A nanobody against small ribosomal subunit protein bS20

Target, bS20 from Halomonadaceae (possibly a single domain): MANSKQARKRARQSEARRVLKSSQRSMARTFVKRVLKAIQTGDHSVAMTEFKKAQPVIDRIADKNVIAKKKAARIKSRLNARIKSLAA

Starting nanobody, numbered sequentially along the chain: ELQLVESGGGLVQAGGSLTVSCAASGSTSGIRRMGWSRQAPGKERELVAEIFNSGKINYADTVKGRFTISRDNAKNTLYLQMNSLKPEDTAMYYCAALDYDKGTGFFRRYWGQGTQVTVSG

The two are predicted to dock like this:
């Protein structure tokens, strides 16, 4: 074990990172819920508008390693598939 | 499970008016969008008008100002009032409904069998 001063510094940094990642996940979930709500209206343009807002948020949290890149791709793919079902 | 039945088509002279109806039956609670499309012989089916549950309405440019879409939610019936009819409006008119499956999160489109509108003169 490193000295206790170094261990306490690492603990504070680890907690700050954990809180930040939790906040970033929560923001991404908020944008995903907005897309899902827009999809339920049956209006492709409304759903696509919300999807375009959500994509950079989802991409950013994947770039920051808050979620796995495969998970981010799956979220976007599933949302896109639902939006495509709105197309006439 | 969702069924759409069009009616009210017929023969009408140019400049005349006609209303077509579409009765929806079965599992109607998932419907989020309804509309009319038409297909003339040798041509692709084209959107004429649509109405969303929000009350939003879209018309094709070729019918704007002449056609009016409306919906009676109590009767689950969609209407298309067609005024100032032209020979080029001659087509089979199809009702469509976009139904939301809450369990899968996907939409499914249902079509009626169509009603013929023929504009002479």

All structures and binding outcomes here are computed, not measured.

1. For the variant with T to V at position 28, R to L at 32 and Y to F at 100, predicted affinity falls sharply relative to the starting design. Originally, binder T28 makes no steady contact, R32 in CDR1 hydrogen-bonds to the target's Q40 backbone and touches T41, and Y100 in CDR3 rests against Q40. The variant cannot be placed reliably, so the cause is unclear. The starting design remains the current lead.

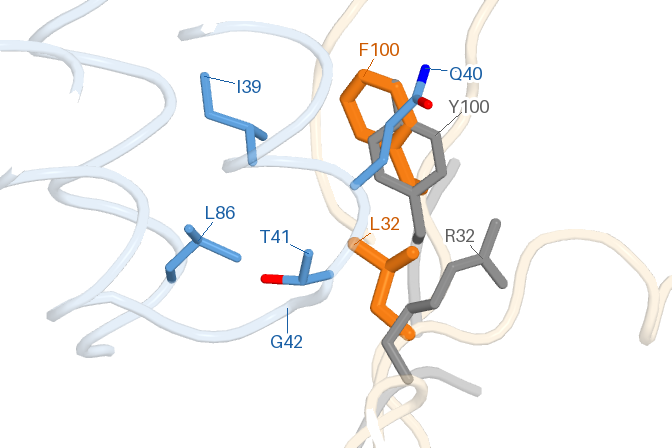
R to L at position 32 and Y to F at 100, with old side chains gray, new ones orange and target residues, including Q40 and T41, blue. The close-ups each come from a single predicted structure, whose polar contacts are dashed; only those that persist from model to model count as bonds in the text.

2. Following R to N at position 32, F to L at 106 and F to T at 107, the modelled complex shows roughly unchanged binding. Binder N32 keeps the bond to target Q40. In CDR3, L106 loses target A81, and T107 loses I39, Q40 and G42 but keeps its backbone bond to S85. Binder Y100 now reaches I39, perhaps compensating. The current lead stays.

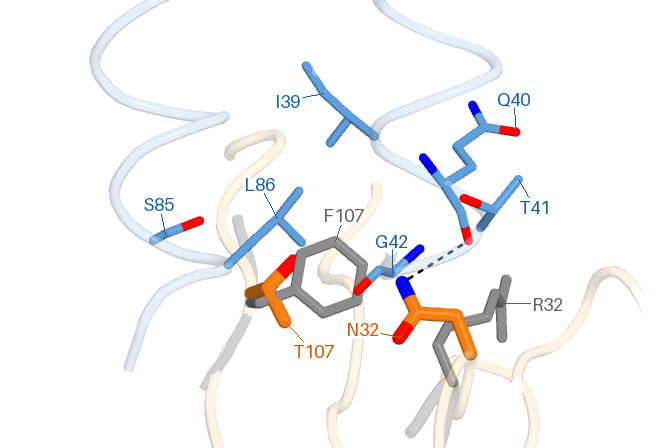
F to T at position 107 and R to N at 32, with target Q40 and S85.

3. Given R to T at position 32, F to K at 106 and F to G at 107, the variant is expected to fall short of the current lead in binding. Its placement is uncertain. Binder F106 lies against target A81, R82 and S85, where lysine might be repelled by the arginine. The changes are dropped.

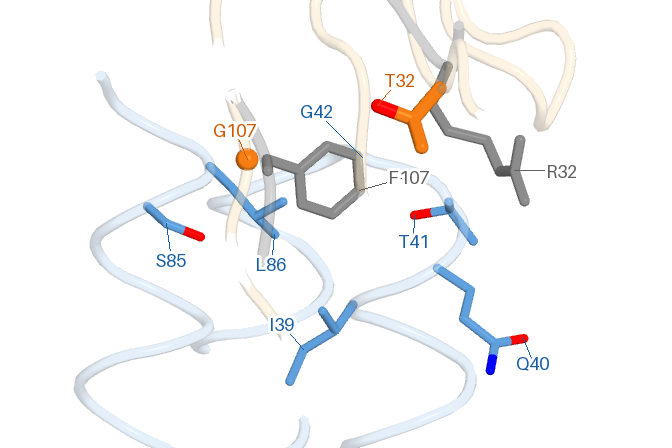
F to G at position 107 and R to T at 32, with target Q40 and S85.

4. With F to K at position 52, L to V at 98 and F to W at 106, predicted binding gets much worse. In the current lead, which stays, F52 in CDR2 covers target G42 and D43, and L98 in CDR3 meets target L86. No dependable structure emerges, but disturbed nonpolar packing is plausible.

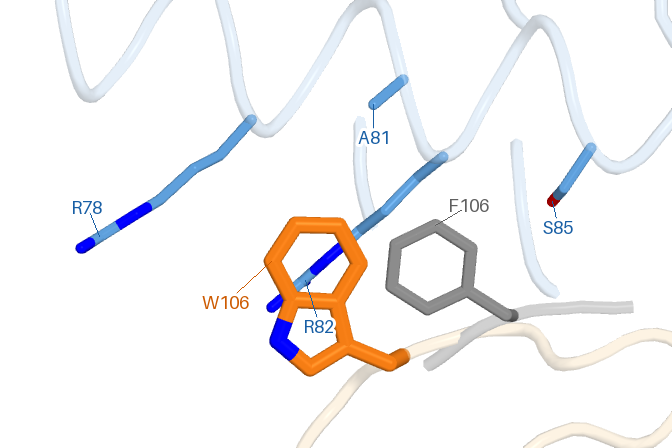
F to W at position 106, with target A81, R82 and S85.

5. Once R to K at position 32, F to E at 52 and F to V at 106 are made, binding is expected to decrease greatly. The new contacts are unresolved, though binder E52 would put a negative charge near the target's acidic D43. Nothing carries forward.

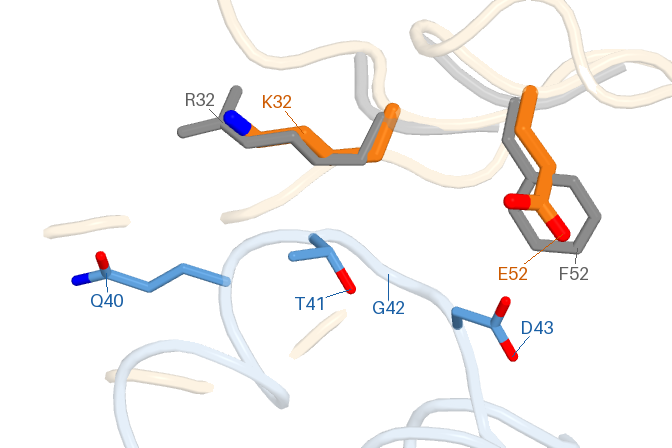
R to K at position 32 and F to E at 52, with target Q40 and D43.

6. With K to R at position 56, Y to W at 100 and F to P at 107 in place, computed binding stays about level. Binder R56 preserves the CDR2 salt bridge to target D43, and W100 spans target I39 and Q40. Proline, lacking an amide hydrogen, loses the backbone bond to S85, and binder L98 leaves L86. New hydrogen bonds, from binder G105 to target R82 and binder R109 to the S85 and L86 backbones, may offset this. The current lead stays.

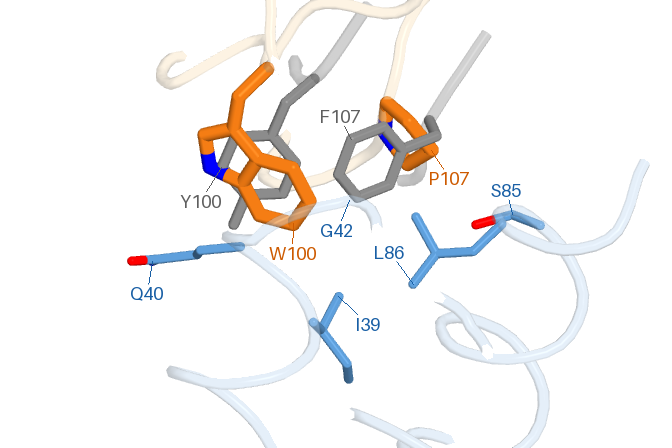
F to P at position 107 and Y to W at 100, with target I39 and S85.

7. For the variant with R to L at position 32, K to F at 56 and R to E at 109, predicted affinity falls steeply. Phenylalanine cannot keep the salt bridge to target D43, and binder E109 reverses a CDR3 charge beside A88, the last target residue. Either could matter, but the geometry is unsettled. The changes are discarded.

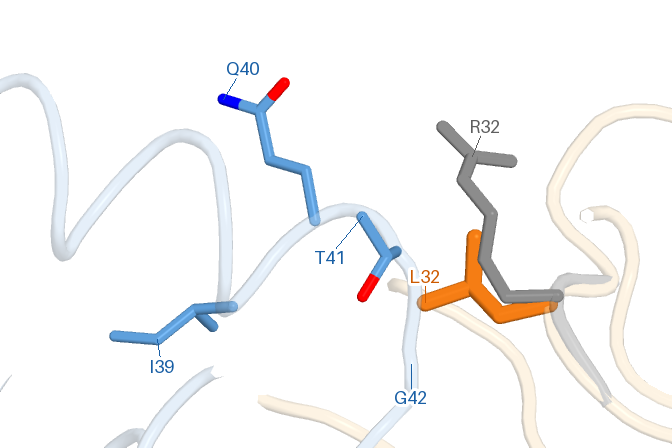
R to L at position 32, overlaid on the earlier pose, with target Q40 and T41.

8. Following Y to H at position 100, G to A at 105 and F to R at 107, the modelled complex shows severely impaired binding. In the current lead, which is retained, G105 only grazes target R82, while F107 contacts a patch including target I39 and L86. Arginine may suit these nonpolar neighbours poorly, although no trustworthy structure shows it.

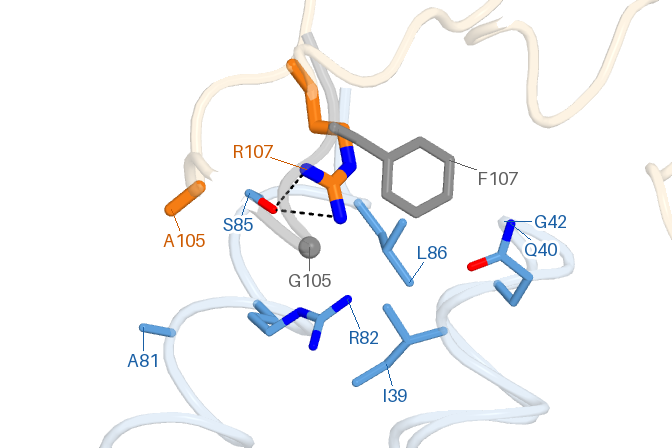
F to R at position 107 and G to A at 105, with target R82 and L86.

9. Given R to Y at position 33, G to Q at 105 and F to Y at 107, the variant is expected to bind less well than the current lead, and is set aside. Binder R33 in CDR1 hydrogen-bonds to the target backbone at G42 and L86. Tyrosine probably cannot bridge both, though its contacts are undetermined.

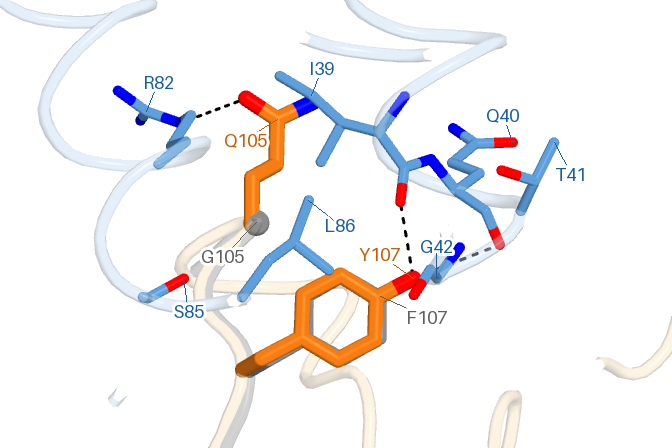
F to Y at position 107 and G to Q at 105, with target R82 and S85.

10. With D to S at position 99, F to Q at 107 and R to P at 109, predicted binding gets worse. Binder D99 has no stable target contact to lose, whereas F107 and R109 lie against the target's last residues. Proline might distort CDR3, but the binding mode is unclear. The current lead stays.

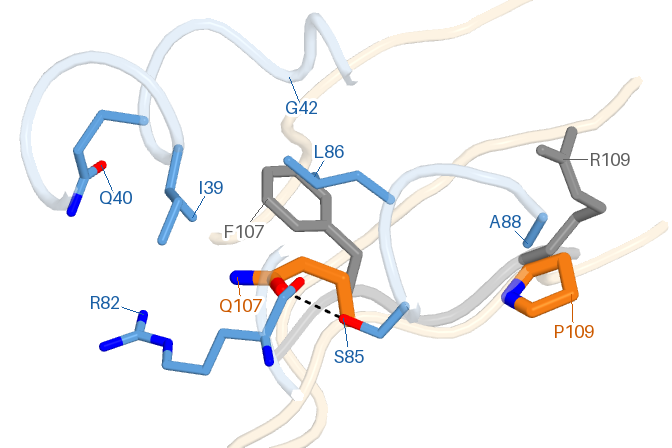
F to Q at position 107 and R to P at 109, with target L86 and A88.

11. Once R to L at position 32, F to G at 107 and R to M at 109 are made, binding is expected to increase. Binder L32 trades a hydrogen bond for packing against target Q40 and G42. G107 keeps only the backbone bond to target S85, and M109 maintains contact with target A88. Elsewhere, binder L98 gains G42, Y100 gains I39, and the T104 backbone bonds to target R82. Removing the ring may let CDR3 settle differently, though the same glycine appears in trial 3, so context seems to matter. This variant becomes the current lead.

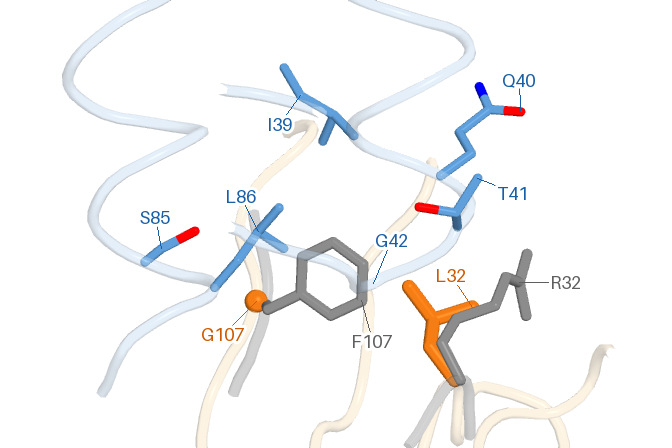
F to G at position 107 and R to L at 32, with target Q40, G42 and S85.

12. With G to F at position 107, R to E at 108 and M to R at 109 in place, computed binding falls heavily. Two changes restore starting residues near target S85 and A88. The other reverses the charge of binder R108, which merely brushes S85. Those contacts do not explain the drop, and the new ones are unresolved. The current lead stays.

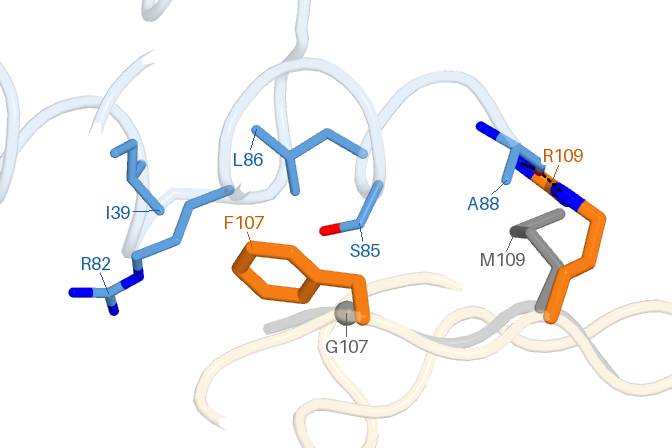
G to F at position 107 and M to R at 109, with target S85 and A88.

13. For the variant with R to L at position 33, F to E at 52 and K to L at 56, predicted affinity falls far below the current lead's. No reliable arrangement is found, but the leucines can supply neither the hydrogen bonds to target G42 and L86 nor the salt bridge to D43, which glutamate may also repel. None is kept.

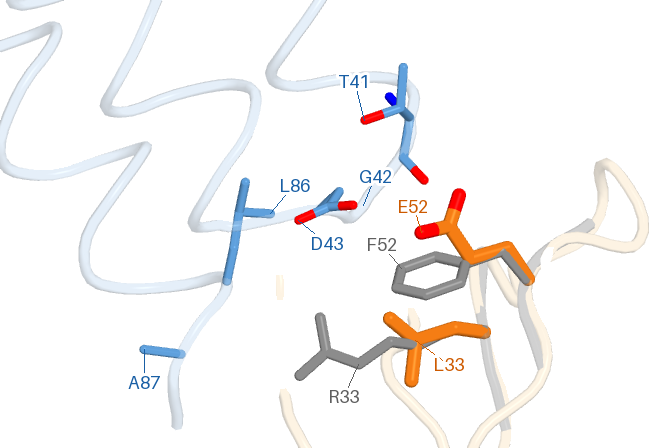
F to E at position 52 and R to L at 33, overlaid on the earlier pose, with target G42 and D43.

14. Following F to R at position 52, F to V at 106 and M to D at 109, the modelled complex shows much weaker binding. The binder gives up rings against target G42 and D43 and the helix around R82, and puts an acid by A88. Its position is uncertain, but any attraction between binder R52 and D43 seems insufficient. The current lead stays.

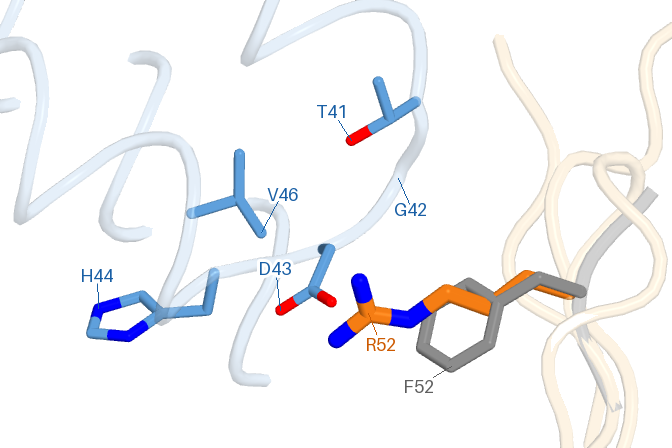
F to R at position 52, overlaid on the earlier pose, with target G42 and D43.

15. Given L to F at position 32, L to F at 98 and Y to F at 100, the variant is expected to fall far short of the current lead in binding. Binder F32 exchanges target Q40 for L86, F98 leaves G42 and L86 for A88, and F100 adds L86. Hydrogen bonds from binder R33 to G42 and T104 to R82 disappear, suggesting that the extra bulk shifts the interface. The changes are dropped.

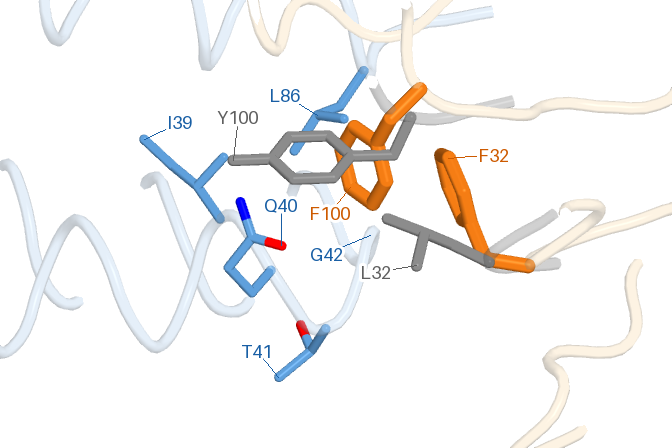
L to F at position 32 and Y to F at 100, with target Q40, G42 and L86.

16. With F to Y at position 52, Y to N at 100 and G to Q at 105, predicted binding gets worse. Binder Y52 still covers target G42 and D43, while Q105 gains hydrogen bonds to target R82, and binder N53 to Q40 and T41. However, N100 gives up the ring's packing against I39 and Q40, and binder L98 and T104 lose G42 and R82, respectively. These losses apparently outweigh the new bonds. The current lead stays.

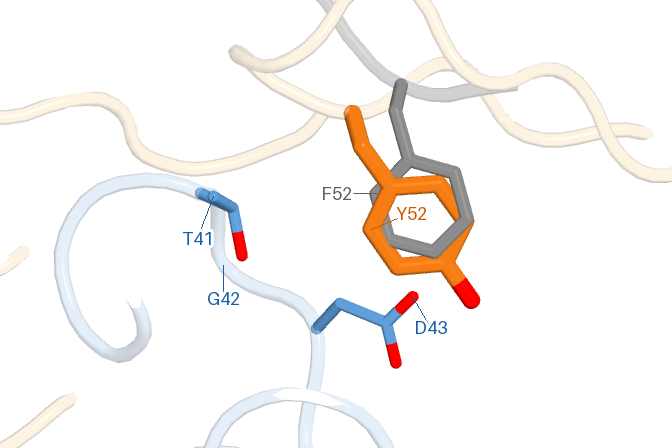
F to Y at position 52, with target T41, G42 and D43.

17. Once L to I at position 32, R to Y at 33 and Y to D at 100 are made, binding is expected to decrease sharply. The complex is poorly defined. Likely costs are binder R33's bonds to the target backbone and the ring against target I39 and Q40. Nothing carries forward.

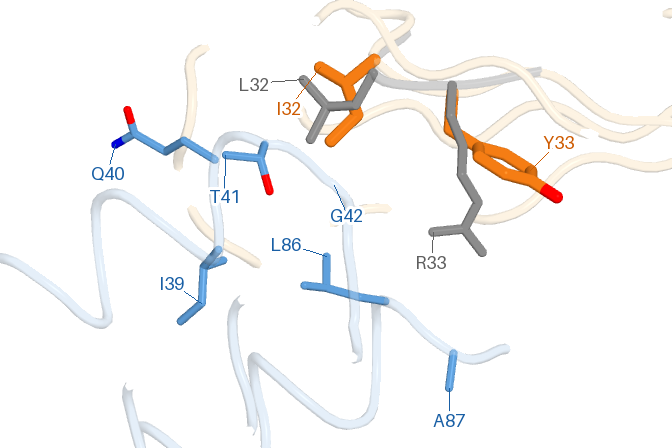
L to I at position 32 and R to Y at 33, overlaid on the earlier pose, with target G42 and L86.

18. With T to V at position 28, L to I at 32 and Y to F at 100 in place, computed binding rises. Binder V28 still makes no steady contact, I32 keeps target G42 but loses Q40, and F100 covers target I39 and Q40 as tyrosine does. The hydroxyl seems dispensable, but the contacts do not explain the gain. All three changes are kept.

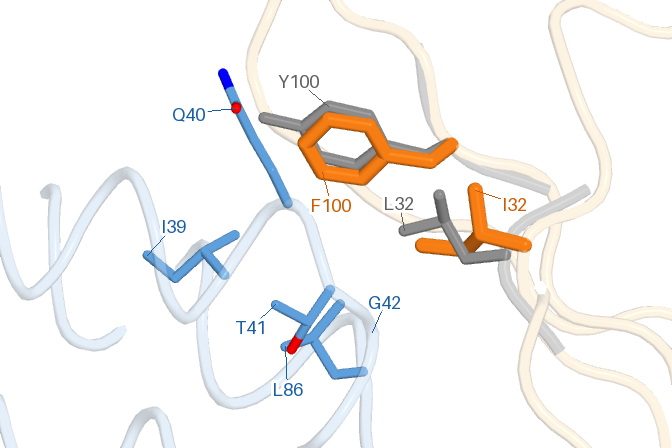
L to I at position 32 and Y to F at 100, with target I39, Q40 and G42.

The best design combines trials 11 and 18 and is predicted to bind far better than the start, with a moderately confident interface: ELQLVESGGGLVQAGGSLTVSCAASGSVSGIIRMGWSRQAPGKERELVAEIFNSGKINYADTVKGRFTISRDNAKNTLYLQMNSLKPEDTAMYYCAALDFDKGTGFGRMYWGQGTQVTVSG

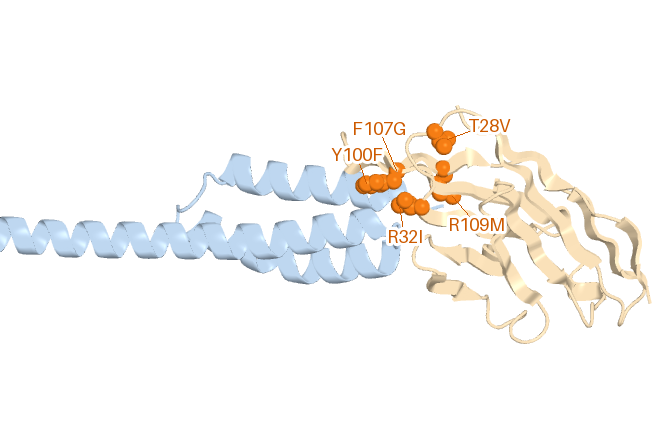
The final complex, with the target pale blue, the binder pale orange and side chains that differ from the start as orange spheres.

The predictions favor a binder that covers the target's G42–D43 loop and the nearby helical residues I39, Q40, A81, R82, S85 and L86. Its polar anchors are arginine at 33, bonding to the target backbone, and a positive side chain at 56, pairing with D43. Aromatic rings suit binder positions 52, 100 and 106, and aliphatic side chains suit 32 and 98. Methionine at 109 joins framework W111 against target A88. Binder T104 and G107 bond through their backbones to R82 and S85, so 107 can do without a large side chain.

Because every trial combines changes, what to avoid is an inference. The predictions disfavor replacing binder R33, a charge at 52, an acid at 109, smaller polar residues at 100, and bulky rings at 32 and 98 together.